# Redesigning a nanobody against a nucleotidyltransferase domain-containing protein

The target was a nucleotidyltransferase domain-containing protein from Desulfobacterales.

Target sequence: MRQPINTKKLIEKIEKFANDISSEKGPFILFGLFQREKLINSWDLVICASWLKLHDFNVLKYIENKLRYYIEEDERLSIGRLVTISQDNPWISEVLAIPKNKKGITELRNSELFGHNMRQAFIIKSQ

Starting nanobody, numbered sequentially along the chain: DVQLQASGGGSVQAGGSLRLSCVASQNIFHGNEAGWYRQVPGSQRERVALIRLWSTSYAGSVEGRFTISRDNAKNSIYLQMNNLKPEDSAVYYCRAENFNDYWGQGTQVTVSS

Co-folded model of the target and the binder:
Amino acid sequence: MRQPINTKKLIEKIEKFANDISSEKGPFILFGLFQREKLINSWDLVICASWLKLHDFNVLKYIENKLRYYIEEDERLSIGRLVTISQDNPWISEVLAIPKNKKGITELRNSELFGHNMRQAFIIKSQ
Amino acid sequence: DVQLQASGGGSVQAGGSLRLSCVASQNIFHGNEAGWYRQVPGSQRERVALIRLWSTSYAGSVEGRFTISRDNAKNSIYLQMNNLKPEDSAVYYCRAENFNDYWGQGTQVTVSS
Repeated sequence: MRQPINTKKLIEKIEKFANDISSEKGPFILFGLFQREKLINSWDLVICASWLKLHDFNVLKYIENKLRYYIEEDERLSIGRLVTISQDNPWISEVLAIPKNKKGITELRNSELFGHNMRQAFIIKSQ
Repeated sequence: DVQLQASGGGSVQAGGSLRLSCVASQNIFHGNEAGWYRQVPGSQRERVALIRLWSTSYAGSVEGRFTISRDNAKNSIYLQMNNLKPEDSAVYYCRAENFNDYWGQGTQVTVSS
């Protein structure tokens, strides 16, 4: 049985990771943590960027490996998926239409995204 | 448009081993939740094994005997089944999920006494 994790701490670490990767590789079109309504203690990390091709295993593996150094083991176990989405996917337009928090991370609750009901979502980068 | 193809089933005597394979037509297993389910006629499809980004999980009835693995370079997941029992007989289905749900067509496993 996994121990509950501190969501606030996780979001802070993931934001730092996003900032560092963006400085190295370029901007994210979408970067966020999404919890589907039926999931318990599990997050989907959703990523979209023009520099990130869906079939480039080397880049994806690099991102996954680097992420492990920003978060603890129990936090890694709370991230069940790393989902890459093409920038031409209609779901990207759906998320980009959400009004942005000019000073920080956008938090959504009980919202429909990606064809699923989300208990919670943190949109960390969007453009 | 994403297709999953399961294979590796067959007939084996109790105590034997089989290895199932599931090949995807596109890179769908990398980072996504994927797994194996099984179904006997007249019953609901049951979860056997799941693989996630950094973790795996198993149904209690197969833990210690079955091992799920993933090879992202080959767009494949596998189920190594050891010490098979007659109650493991079923059609085994692979699944992948990336907000859309993809299922293989199944492969029959038959374990005789």

All structures and binding outcomes here are computed predictions, not measurements.

## E33Q/W54Y

When E33Q/W54Y was applied, predicted binding weakened. In the starting binder, the first reference, E33 in CDR1 lay against target R81, and W54 in CDR2 rested on target L67 and R76. The variant could not be placed reliably, so its contacts were unknown. Removing a negative charge beside arginine or shrinking the aromatic ring could each have contributed.

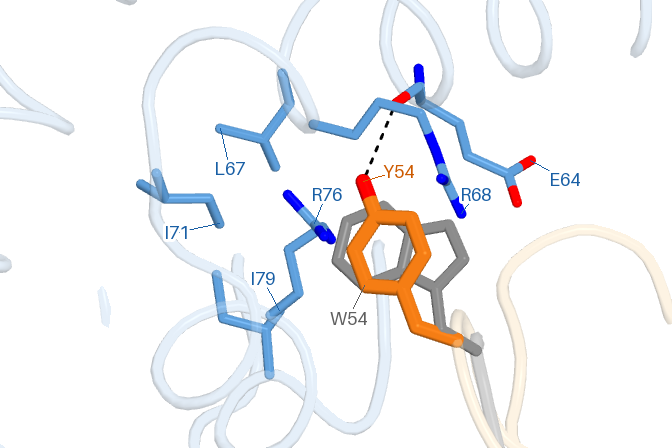
W54Y near target L67 and R76, with the old side chain gray, the new one orange and target residues blue. Throughout, dashed lines are the polar contacts of just the one model drawn; some don't hold up in repeat predictions, and the text doesn't count them.

## L53Y/F99M

With L53Y/F99M included, the binder was expected to fall far short of the reference. Binder L53 had touched target E64, R81 and L82 and formed a backbone hydrogen bond with G80. In CDR3, F99 had occupied a largely hydrophobic target patch including V83, W91 and F114. No dependable pose emerged, possibly because tyrosine was too bulky or flexible methionine fitted poorly.

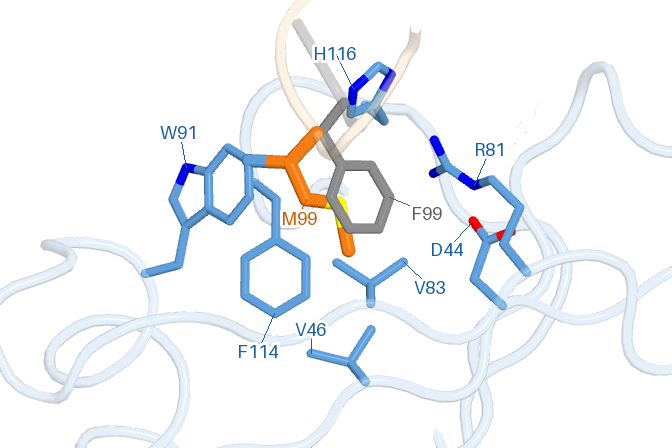
F99M among target V46, V83, W91 and F114.

## N32A/F99L

Introduced into the binder, N32A/F99L gave a greatly improved predicted affinity, and this variant became the reference. L99 kept target R36, V83, W91, F114 and H116, including the backbone hydrogen bond to H116, but gave up D44, V46 and M118. Binder position 32, in CDR1, only grazed the target before and after.

Elsewhere, binder E33 gained a salt bridge with target R81, while L53 lost its bond to target G80 and its packing against L82. The smaller alanine may have helped its neighbor E33 settle, but neither replacement was tested alone.

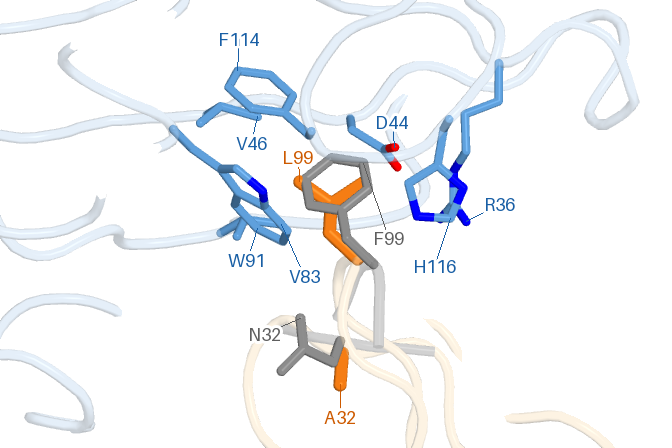
F99L and N32A, with target R36, V83, W91 and H116.

## H30M/G31Y

Modeled next, H30M/G31Y appeared to impair binding severely. In CDR1, H30 had touched target L60 and hydrogen-bonded to E64, whereas M30 lay against target F57 and K61. Y31 preserved glycine's backbone bond with target L82 and added contacts along the target helix from F57 to E64. The extra packing may not have repaid the loss of histidine's polar bond or glycine's backbone freedom.

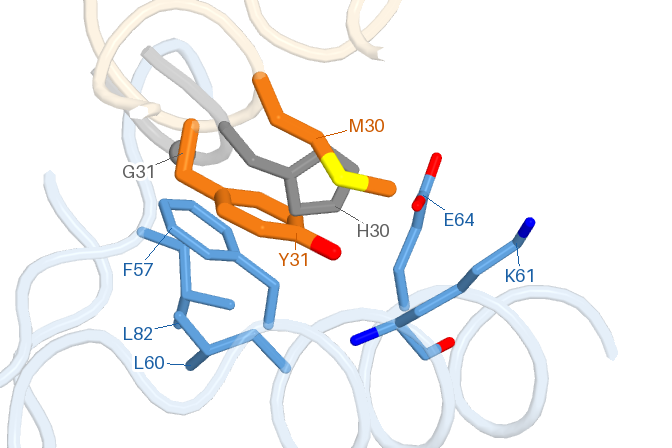
G31Y and H30M beside target F57, L60, K61, E64 and L82.

## N27I/L99I

With N27I/L99I applied, the predicted hold on the target loosened. In CDR1, I27 touched target H55 and F57 but lacked asparagine's hydrogen bond to the H55 backbone. I99 kept its backbone bond to target H116, yet traded packing on V83 and H116 for D44. Either the missing amide or isoleucine's branching near the backbone could have been responsible.

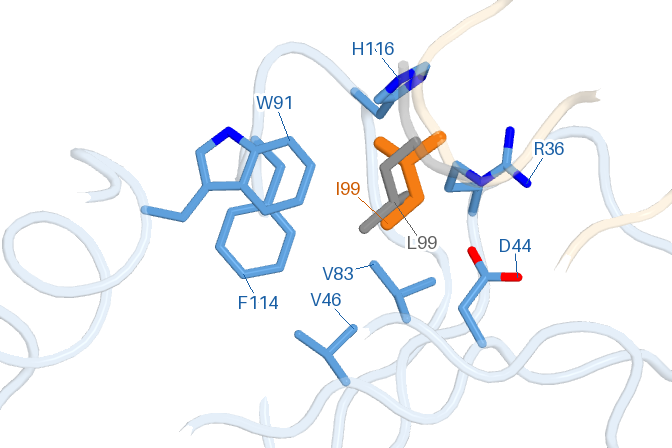
L99I near target D44, V83, W91 and H116.

## R52S/L99F

Carrying R52S/L99F, the binder was predicted to trail the reference by a wide margin. R52 in CDR2 had only brushed target G80, while L99 had sat in the patch around target W91. The variant had no trustworthy pose. Phenylalanine had fitted that patch in the starting binder, so R52 may have mattered more than its light contact suggested.

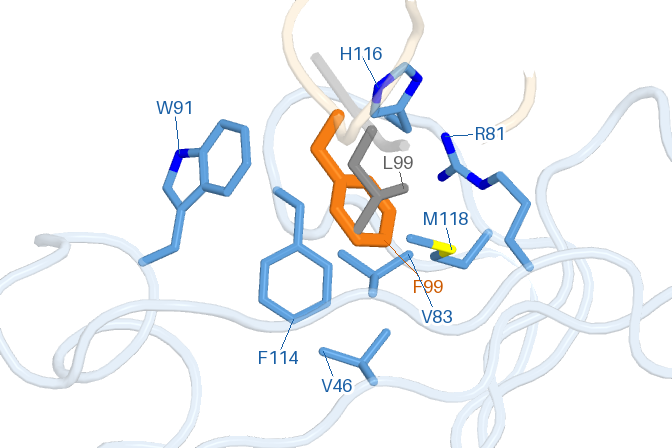
L99F among target V83, W91, F114 and M118.

## S55D/N98D

Introducing S55D/N98D left predicted affinity about the same, and the reference was kept. In CDR2, D55 pressed against target L77, which serine had only skimmed, and in CDR3, D98 touched target V83 as asparagine had. Binder R52 and W54 gained hydrogen bonds to the target backbone, but W54 lost its bond to target E64. The gains and losses may have canceled out.

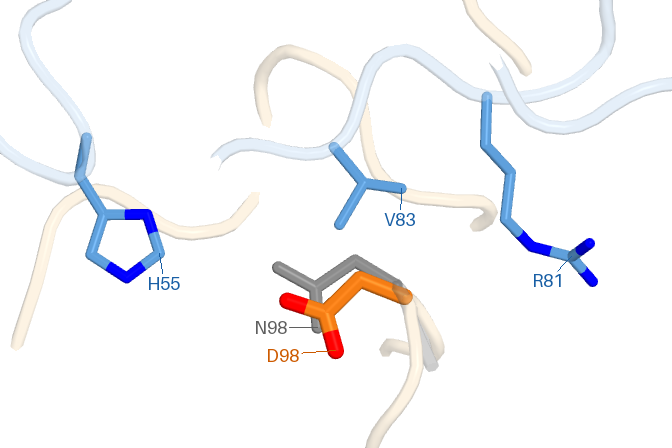
N98D beside target H55, R81 and V83.

## G31V/L53F

In the model, G31V/L53F appeared to damage binding badly. Binder G31 had bonded backbone to backbone with target L82, and L53 had leaned on target E64. No convincing arrangement was found for the variant. Both replacements added bulk near the edge of a target strand, where close approach may leave little room.

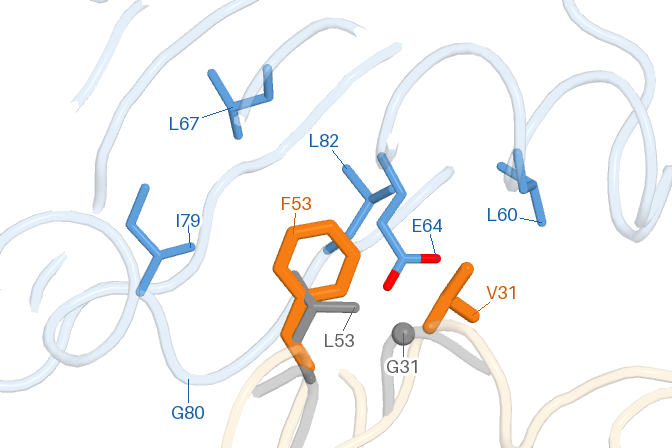
L53F and G31V near target L60, E64, G80 and L82.

## N27W/E97D

When N27W/E97D was applied, computed binding declined. W27 spread across target H55, D56 and F57 but lost the hydrogen bond to the H55 backbone. In CDR3, D97 retained the salt bridges with target R36 and R81 but lost the backbone hydrogen bond to R81, and binder E33 lost its salt bridge. The shorter acid may have preserved charge pairing at the expense of loop geometry.

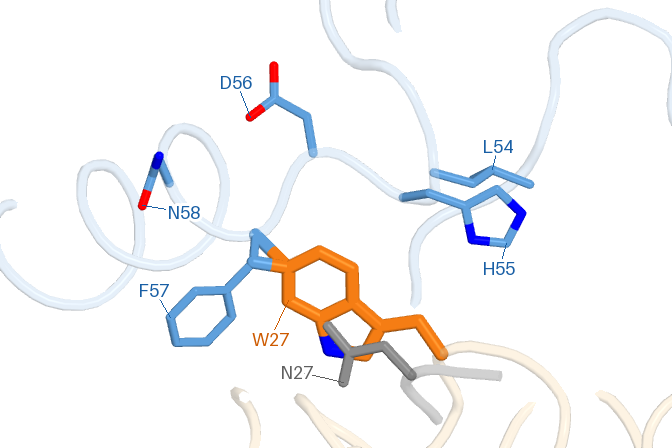
N27W beside target H55, D56 and F57.

## R52S/L53F

With R52S/L53F included, the binder was expected to underperform the reference heavily. These CDR2 neighbors had grazed target G80 and rested on target E64, respectively. As in the earlier variants containing either replacement, no reliable pose resulted. The loop may depend on its original side chains, though the pairing left the blame unresolved.

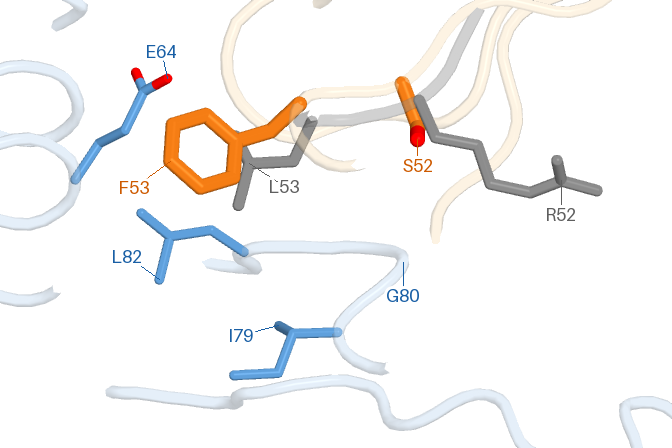
L53F and R52S laid onto the earlier design's pose, near target E64, G80 and L82.

## G31Y/L99F

Introduced into the binder, G31Y/L99F sharply reduced predicted affinity. Y31 kept the backbone bond with target L82 and pressed on F57 and L60, while F99 reached target V46 and M118 again. However, binder N27 and H30 lost their packing on target F57 and L60, and binder E33 lost its salt bridge. Tyrosine may have crowded its CDR1 neighbors out of position.

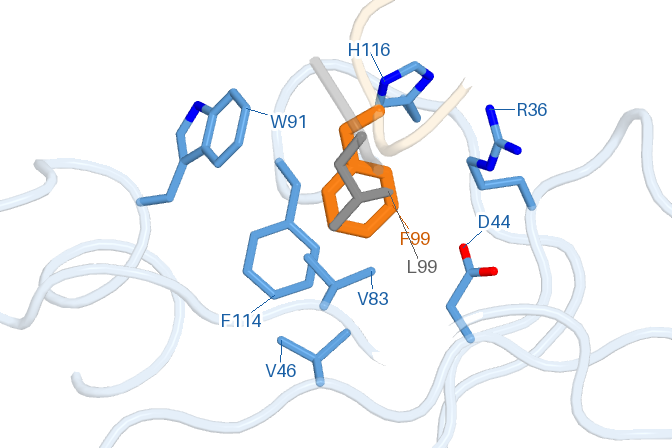
L99F among target V46, V83, W91 and F114.

## E97L/L99E

When modeled, E97L/L99E appeared to enhance binding, and it became the reference. L97 gave up the salt bridges with target R36 and R81 but kept the backbone bond to R81. E99 left the hydrophobic patch, an unlikely home for a carboxylate, and hydrogen-bonded to target H55.

Binder L53 regained its backbone bond with target G80, and binder H30 and framework residue A73 picked up target K61 and F57, respectively. Binder E33 lost its salt bridge. A better overall seating may have outweighed the losses, although the contacts alone did not explain the gain.

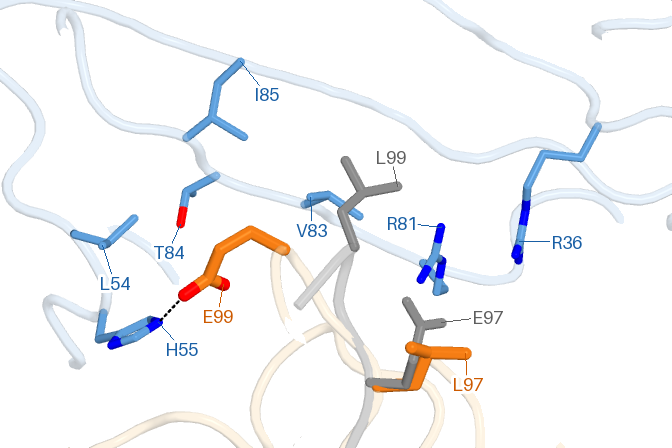
L99E and E97L near target R36, H55, R81 and V83, with the old binder laid onto the new pose.

## A32P/W54F

When A32P/W54F was applied, predicted binding fell steeply. Binder A32 had skimmed target G80 and R81, while W54 had hydrogen-bonded to target E64 and nestled against L67, R68, I71 and R76. The variant's placement was uncertain. Phenylalanine cannot donate tryptophan's hydrogen bond, and proline may have distorted the backbone beside binder G31.

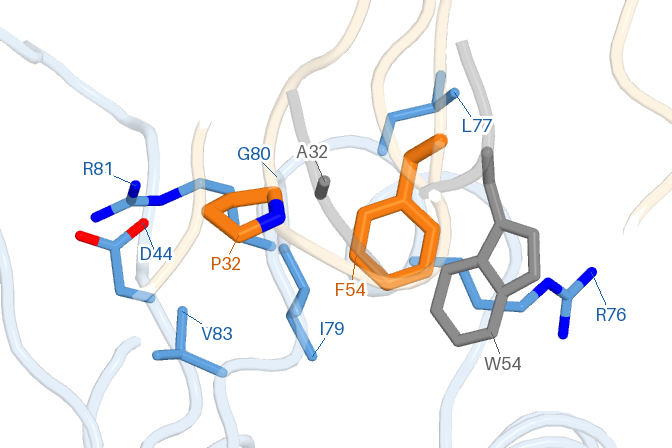
W54F and A32P laid onto the earlier design's pose, near target R76, I79, G80 and R81.

## N27K/L97V

With N27K/L97V included, the binder was expected to lag far behind the reference. N27 had rested on target H55 and F57, but K27 only brushed H55. V97 lost leucine's backbone bond to target R81, and binder Q26, I28 and A73 also lost contacts. Lysine may have loosened CDR1, or valine's branching may have shifted the CDR3 backbone.

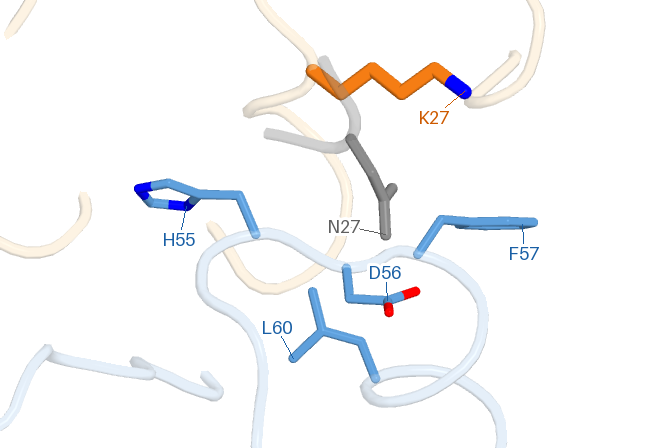
N27K beside target H55, D56, F57 and L60.

## G31R/Y102W

Introducing G31R/Y102W severely compromised predicted affinity. Binder G31 had held its backbone bond with target L82, while Y102 in CDR3 had hardly reached target H55. No credible pose emerged. Like the other variants at position 31, this suggested a need for glycine, although Y102W could not be cleared of blame.

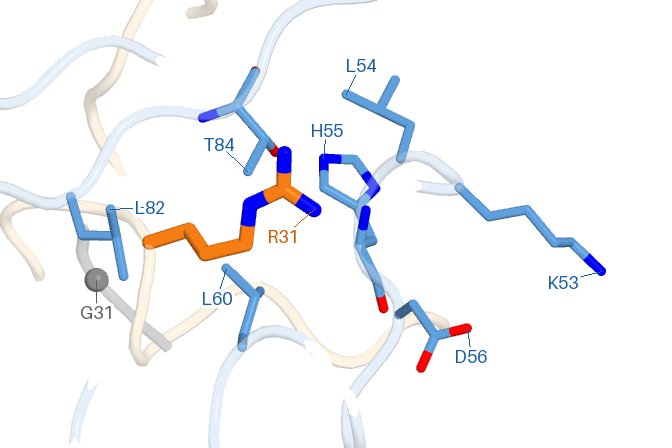
G31R laid onto the earlier design's pose, near target H55, L60, L82 and T84.

## Q26L/L97E

In the model, Q26L/L97E appeared to strengthen binding, and it replaced the reference. In CDR1, L26 gave up glutamine's hydrogen bond to target H55 and only grazed it. The restored E97 kept the backbone bond to target R81 and recovered a salt bridge with R36. That charge pair plausibly helped, which hinted that the earlier gain had come from L99E rather than E97L.

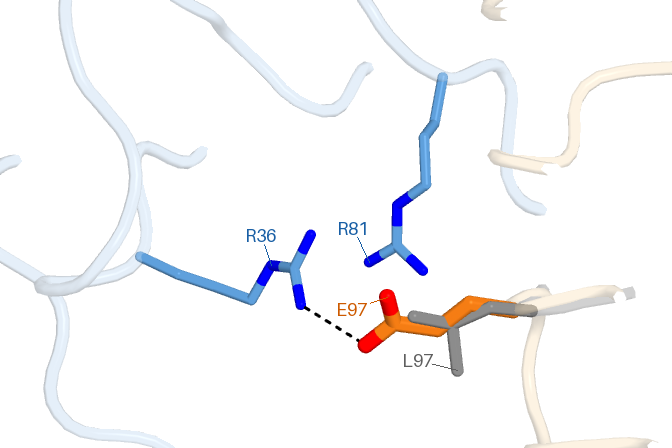
L97E beside target R36 and R81.

## What this target wants from a binder

The best design differed from the start by Q26L/N32A/F99E and was predicted to bind far better, with a confidently modeled interface.

Final sequence: DVQLQASGGGSVQAGGSLRLSCVASLNIFHGAEAGWYRQVPGSQRERVALIRLWSTSYAGSVEGRFTISRDNAKNSIYLQMNNLKPEDSAVYYCRAENENDYWGQGTQVTVSS

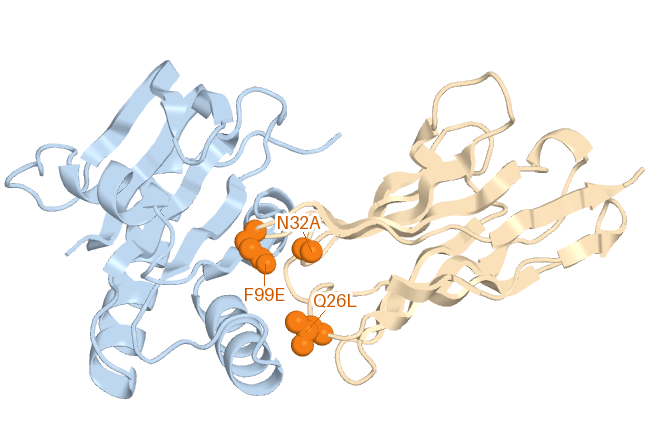
The final complex, with the target pale blue, the binder pale orange and side chains that differ from the start as orange spheres.

The predictions favored backbone hydrogen bonds from binder G31, L53, E97 and N98 to the target stretch from G80 to L82. On the neighboring target helix, they favored rings that both pack and hydrogen-bond, with binder H30 and W54 each engaging target E64. Asparagine at binder position 27 suited target H55 and F57, and glutamate at 97 suited target R36. A small alanine at 32 accompanied the large gain. At 99, glutamate reaching target H55 featured in the best designs, so filling the hydrophobic patch appeared unnecessary.

The predictions disfavored variants with larger residues at binder position 31, aromatics at 53, smaller rings at 54, serine at 52, proline at 32 or replacements of N27. Because every variant changed two positions, these preferences remained inferences, but extra packing alone was a poor guide to predicted binding.